Biochemist: Which surface does this nanobody cover? Its target is a cyanobacterial response regulator containing a CheY-like receiver domain and a GGDEF domain.

The target sequence is: MSKILVVEDSQAQRETIINILKSHKFEIATAKNGVEAIAQAKSIQPDVIILDIVMPGMNGYEICRQLRDNPLTSHIRIAICSTKSTKVDRYWGFKQGANAYIIKPFSTKDLVDTVHELLPSQSRNRQKVDPYN

The starting nanobody is: EVQLVESGGGLVQPGGSLRLSCAASGFTVIPLFMGWFRQAPGQEREFVALIEVSRGSGDYSDSARGRFTISRDNAKNTVYLQMNSLKPEDTGVYFCAALGRSLSSTLSYKDYWGQGTQVTVSS

Computed backbone of the complex, before any changes:
């Protein structure tokens, strides 16, 4: 089962993301700040991190940089999820090591499709097709 | 090897114009963004203009909007910055930058930078 770490300091936004992802059968862990995010990334080794880049105490660009600088977490795929929507905001996100950028507000489809694009191919094993229909 | 080479800088009077060029070579895949950043002495490097290569659309800093135009020649993989109505505060080193794929098998990106070209606006 694919593991998703959701890093978001707003309880309401965190719960929204969790509810969407749970309905699509992902295993979910959460972090409310950068310190928790780094610790959880190391301990649970998620397949994808969904990361809000605007948080008190440590911004998400710094979290991206720290994850990429540590060999234990440098492989983890990161989707930024942010209200910052300019081309230069996206440029900086990708420069700091993000693999995808989701602009708030987002649809369920935007979130789920992005996660699937970032997952290792193991979640895409042969789909079951009923051969008798 | 990826290389970005700026040209077109110089000394110009207030109200004048300059056209900067950035020739890109060595990309195996077309970059996602190309653009211009500038750095005045004692200042941090700041965003000026950025073009999304596949769409050709530009975005500008507040100070550049209305005075500067970014464009791209797809055939030559060259990006231009037309700078009009230049002011002394536009003085600085202008760097060409590009953001493109760093790995063929992933969605990872890497930025590339030119050496910079000096623009000086003074009477």

Structural biologist: Mainly a helical face, where target V88, Y91 and F94 offer a hydrophobic patch bordered by positively charged K87, R90 and K95. All structures and binding effects here are computed and would need checking by experiment. Numbering runs sequentially along each chain, without an antibody scheme.

Biochemist: The first round replaces binder L107, in CDR3, which only grazes target N99, E117 and L118. What does L107G do?

Structural biologist: It is predicted to impair binding severely, and the nanobody can no longer be placed reliably. Such faint contacts don't explain that, though glycine may loosen this version of the loop. The start remains the incumbent, our best design so far.

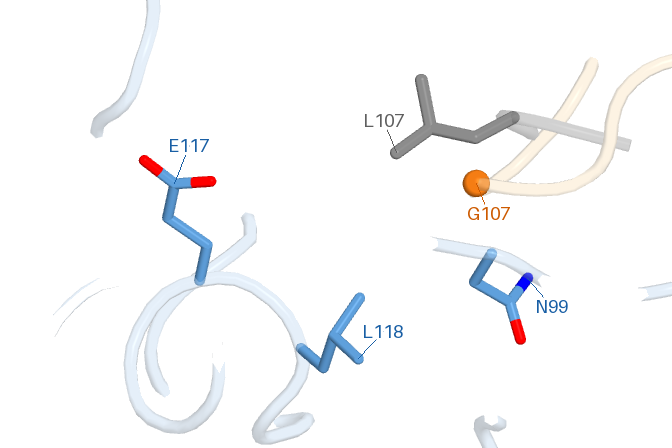
L107G near target N99, E117 and L118, with the old side chain gray, the new residue orange and the target blue. Only one of the repeated predictions is pictured each time, with dashes for its possible hydrogen bonds; only those that persist from model to model count as bonds in the text.

Biochemist: In CDR1, F33 rests against target K87, R90 and Y91. What about F33D?

Structural biologist: It ranks far worse, with no dependable binding geometry. Aspartate probably cannot replace a ring that covers the target's tyrosine and the nonpolar stems of its basic residues.

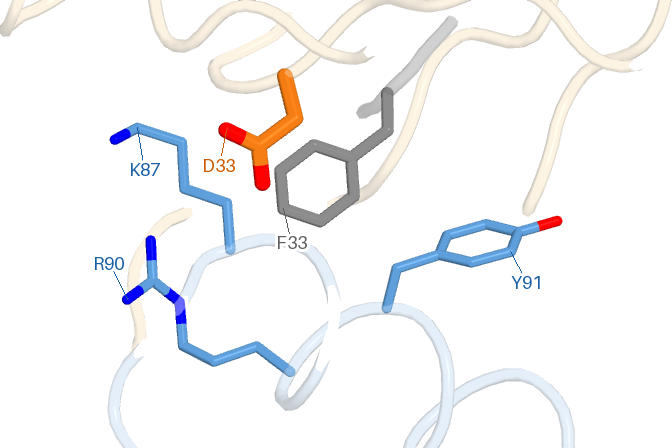
F33D with target K87, R90 and Y91.

Biochemist: S105 in CDR3 has no stable contact with the target. How does S105P fare?

Structural biologist: The predicted effect is positive, so it becomes the incumbent. The nanobody shifts, and the P105 backbone hydrogen-bonds to target R77. Binder L107 now meets target R68, and binder S108 bonds to target N99. Proline restricts the backbone, which may favor a loop shape that fits here.

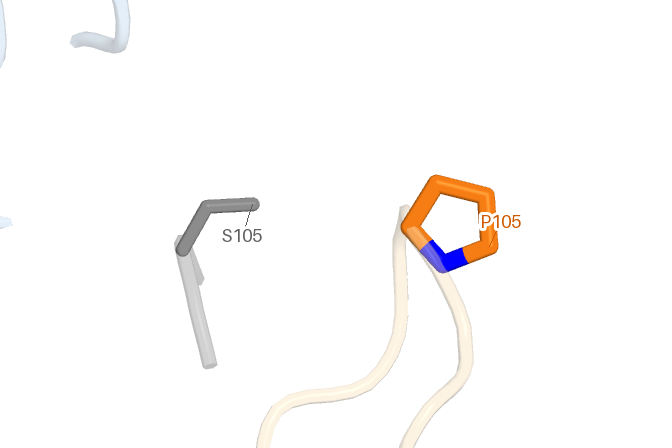
S105P, with the old binder laid onto the new pose.

Biochemist: R55 in CDR2 also lacks a steady partner. What happens with R55D?

Structural biologist: Predicted affinity is higher, and the replacement is kept. D55 has no lasting contact either, but binder E52 gains a salt bridge to target K87. Reversing the charge plausibly makes CDR2 a better match for this basic surface.

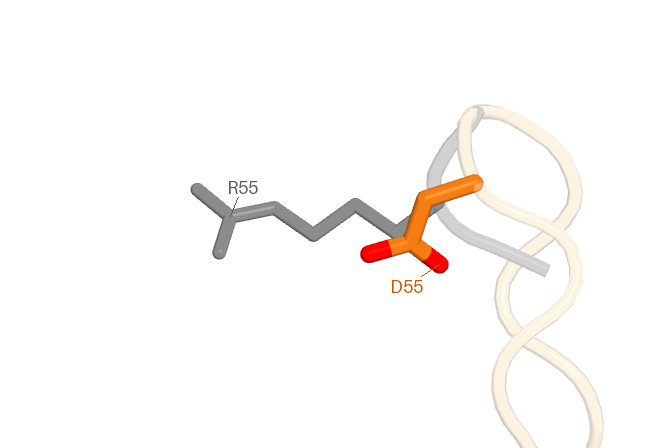
R55D in close-up.

Biochemist: Nearby, binder D59 lies against target K87. And D59N?

Structural biologist: It is expected to reduce affinity sharply. N59 contacts target V88 instead, while target K87 loses binder L50 and forms a salt bridge with binder D55. Asparagine is nearly the same size as aspartate, so the lost charge is the likely cause.

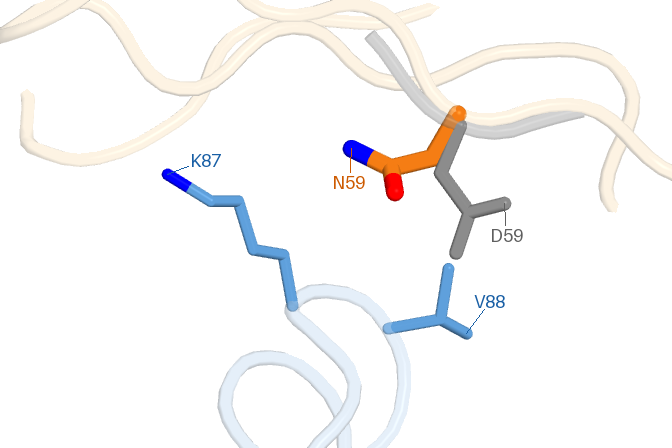
D59N with target K87 and V88, the old binder laid onto the new pose.

Biochemist: L50 in CDR2 touches target K87 and Y91. What does L50D bring?

Structural biologist: Much lower predicted affinity. The nanobody sits differently, with D50 contacting and hydrogen-bonding to target Y91 and forming a salt bridge with target K95. Those bonds probably cannot repay the cost of putting a charge into the hydrophobic patch.

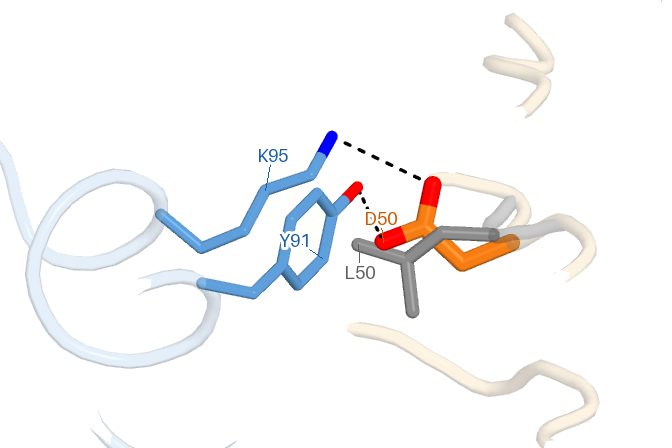
L50D with target Y91 and K95, the old binder superimposed on the new pose.

Biochemist: Binder L107 now contacts target R68 and G97, and binder S108 hydrogen-bonds to target N99. What about L107G/S108T?

Structural biologist: The pair is predicted to improve binding and joins S105P/R55D in the incumbent. The G107 backbone bonds to target N99, T108 settles against target G97, and the backbone of binder T106 bonds to target R77. Glycine may let the loop lie closer. L107G alone ranks far worse in the starting design, so context matters, but the roles of the accompanying replacements aren't separated.

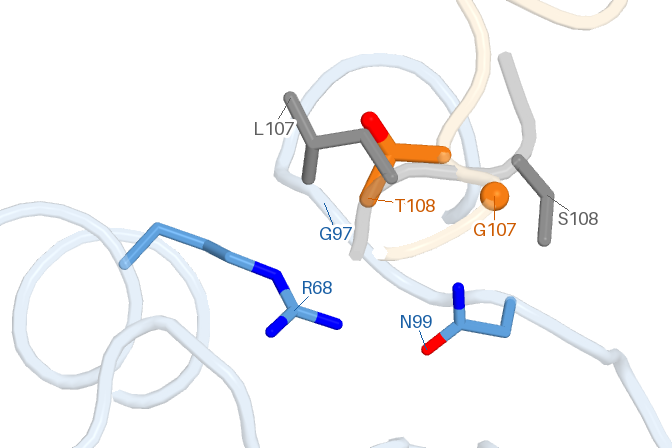
L107G/S108T with target R68, G97 and N99.

Biochemist: Next is V29F/T106S. V29 in CDR1 has no regular partner, while binder T106 touches target H75 and makes backbone bonds to target R77 and N99.

Structural biologist: It ranks about the same, so the incumbent stays. F29 reaches target Y132, and S106 keeps both backbone bonds but loses target H75. The two changes may each matter little, or they may cancel.

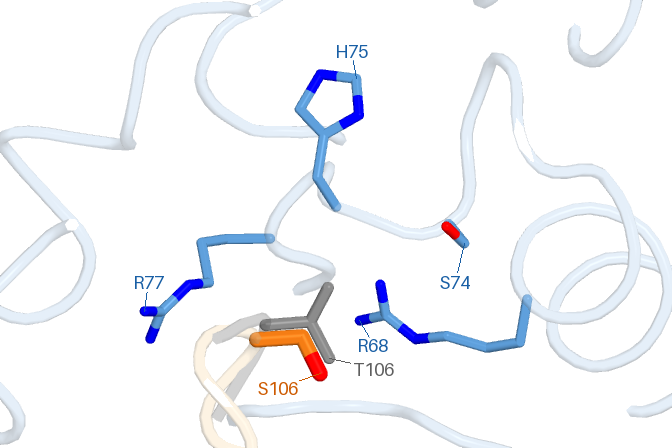
T106S with target R68, S74, H75 and R77.

Biochemist: Y109 in CDR3 leans on target F94. How does Y109N compare?

Structural biologist: The predicted effect is strongly negative. N109 hydrogen-bonds to the backbone of target F94, and binder D55 pairs with target K87. However, binder F37 loses target Y91 and W92, and binder T106 loses its bond to target R77. The aromatic ring seems to help seat the surrounding interface.

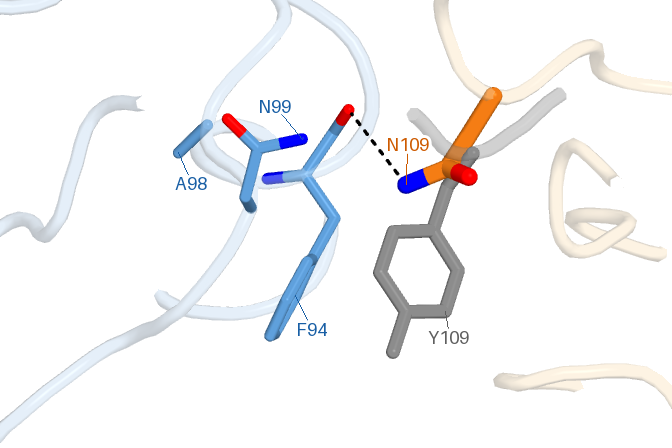
Y109N with target F94, A98 and N99.

Biochemist: L99, also in CDR3, sits against target Y91 and F94. What does L99F do?

Structural biologist: It ranks far worse. F99 keeps both partners and adds target K95, but binder D111 no longer nestles against that lysine, and binder F37 loses target W92. The larger ring probably crowds a space that leucine already fills.

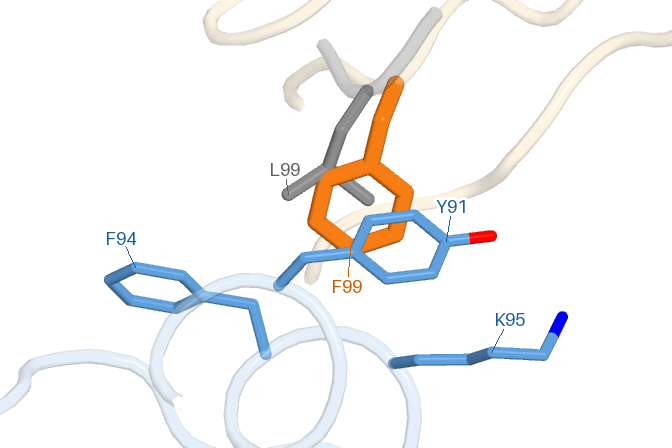
L99F with target Y91, F94 and K95.

Biochemist: In the incumbent, D59 touches target K87 and bonds to its backbone, and T108 meets target G97. What about D59Q/T108G?

Structural biologist: Predicted affinity is far lower. Q59 contacts target K87 and V88 and bonds to both backbones. G108 only brushes target N99, and binder G107 loses its bond to that residue. Either the missing charge or a slacker CDR3 could be responsible.

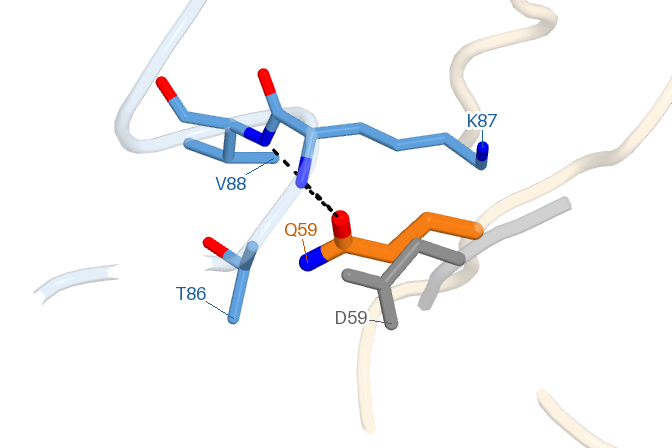
D59Q with target T86, K87 and V88.

Biochemist: G58 in CDR2 hardly reaches target K87. And G58T?

Structural biologist: Predicted binding is essentially unchanged, and the incumbent stands. T58 is just as marginal a contact for that lysine, suggesting room for a small side chain but little for it to do.

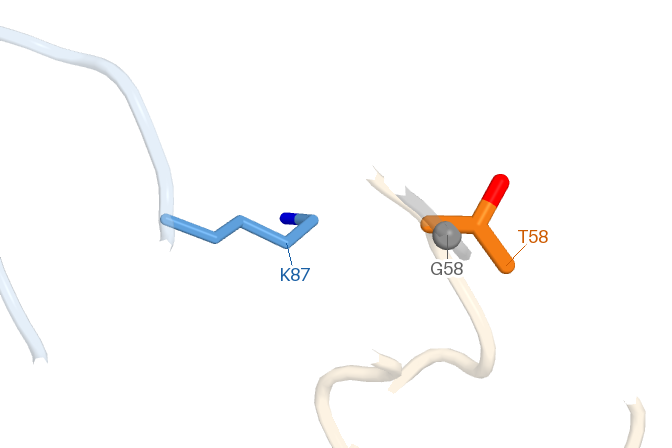
G58T with target K87, the old binder laid onto the new pose.

Biochemist: Binder E52 forms salt bridges with target K87 and R90, and binder T108 rests on target G97. How does E52W/T108V fare?

Structural biologist: It is predicted to impair binding greatly. W52 spreads over target K87, R90, F94 and Y132, V108 meets target R68 and G97, and binder L32 also reaches target Y132. Yet both salt bridges vanish, binder F37 loses target W92, and binder D111 loses its packing against target K95. I suspect the added bulk cannot replace charge pairing, though this round doesn't isolate E52W.

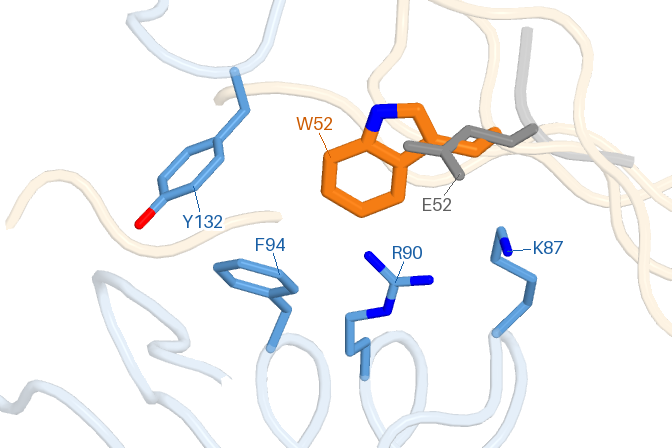
E52W with target K87, R90, F94 and Y132.

Biochemist: L32 in CDR1 contacts target F94, and the backbone of binder P105 bonds to target R77. What follows from L32H/P105V?

Structural biologist: A large negative predicted effect. H32 only skims target R90 and F94, V105 keeps the backbone bond, and binder D111 loses its close fit with target K95. Poorer hydrophobic cover and the loss of proline's rigidity are both plausible causes.

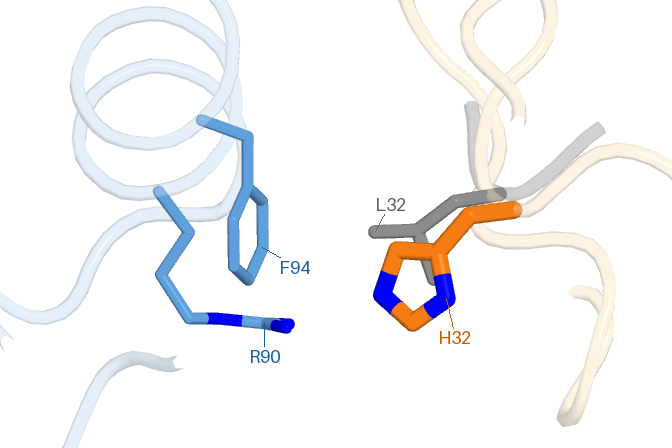
L32H with target R90 and F94.

Biochemist: Consider D59N/T106L. Binder D59 engages target K87 and its backbone, and binder T106 engages target H75, R77 and N99.

Structural biologist: It ranks far worse. N59 touches target K87 and V88 without the hydrogen bond, and binder D55 pairs with that lysine. L106 keeps its predecessor's contacts and adds packing against target R68 and R77, but binder F37 loses target W92 and binder G107 its bond to target N99. Since D59N alone also ranks far worse, it is the likelier cause.

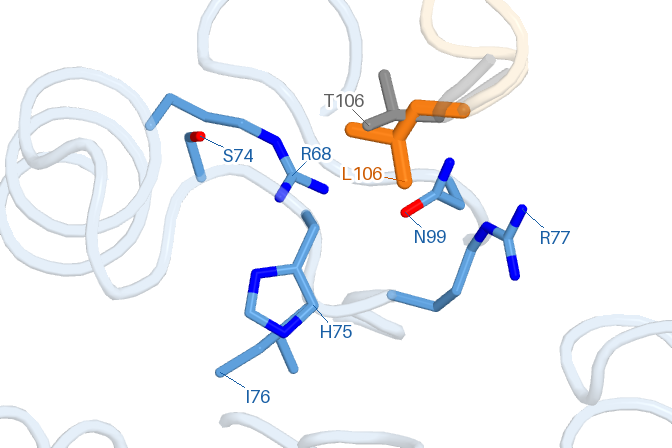
T106L with target R68, S74, H75, I76, R77 and N99.

Biochemist: What about T106W/T108L, where the two threonines touch target H75 and G97, respectively?

Structural biologist: Predicted affinity is about level, so the incumbent is retained. W106 keeps target H75 and the backbone bond to target N99, while L108 contacts target R68 and G97. Neither binder P105 nor W106 bonds to target R77 now. Extra packing may offset those lost bonds.

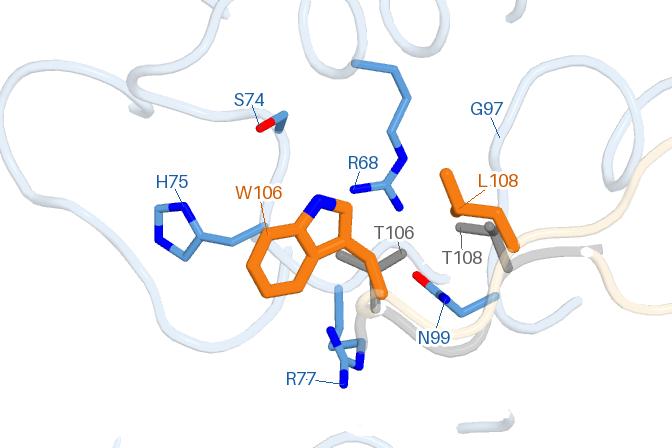
T106W/T108L with target R68, S74, H75, R77, G97 and N99.

Biochemist: And T106P/T108S, starting from those same contacts with target H75 and G97?

Structural biologist: That is expected to reduce affinity. P106 retains only a backbone bond to target R77, binder P105 loses its own, and S108 merely grazes target N99. Proline lacks an amide hydrogen and serine lacks threonine's methyl group, so either might weaken the loop's fit.

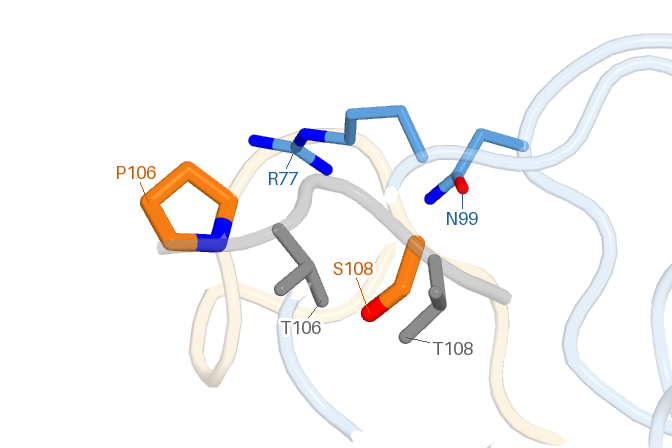
T106P/T108S with target R77 and N99, the old binder superimposed on the new pose.

Biochemist: S57 in CDR2 hydrogen-bonds to target K87. What does S57W do?

Structural biologist: It ranks worse. W57 makes only glancing contact with that lysine, which gains a salt bridge to binder D55. A small hydroxyl probably suits the charged tip better than a bulky ring does.

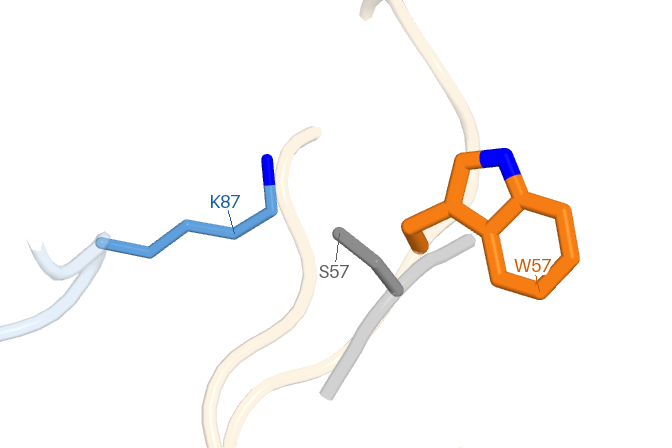
S57W with target K87.

Biochemist: Which design ranks best overall?

Structural biologist: The one carrying R55D/S105P/L107G/S108T. It ranks far better than the start, and its interface is predicted with confidence.

Its sequence is: EVQLVESGGGLVQPGGSLRLSCAASGFTVIPLFMGWFRQAPGQEREFVALIEVSDGSGDYSDSARGRFTISRDNAKNTVYLQMNSLKPEDTGVYFCAALGRSLSPTGTYKDYWGQGTQVTVSS

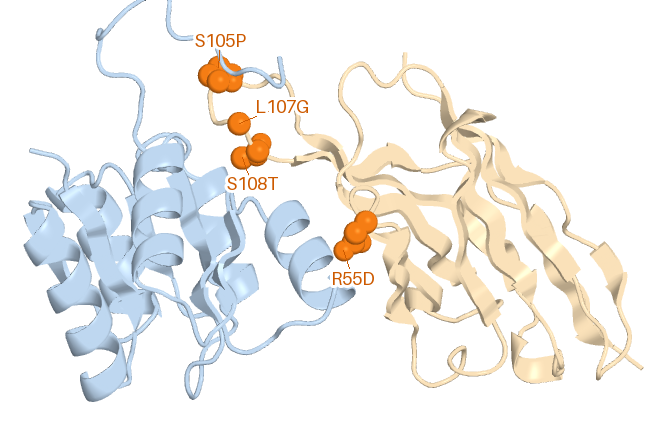
The whole final complex, with the target pale blue, the binder pale orange and side chains that differ from the start as orange spheres.

Biochemist: So what does this target want from a binder?

Structural biologist: The predictions favor a closely fitted hydrophobic center over target V88, Y91, W92 and F94. The binder supplies aromatic rings at 33 and 109 and leucines at 32, 50 and 99. Framework F37 and F47 also make contact, though neither is varied here.

Around target K87 and R90, they favor an acidic, polar CDR2, with E52, D55, D59 and a small S57. Binder D111 likewise pairs with target K95.

Along target R77, G97 and N99, they favor a CDR3 shaped for backbone hydrogen bonds, with P105 and the combination of G107 and T108. Binder positions 106 and 108 tolerate some variation, as do 29 and 58.

They argue against putting charge in the hydrophobic center, removing the ring at binder 109, enlarging binder 57 or 99, and neutralizing binder D59. Extra contacts at one position are a poor guide when the neighbors lose theirs.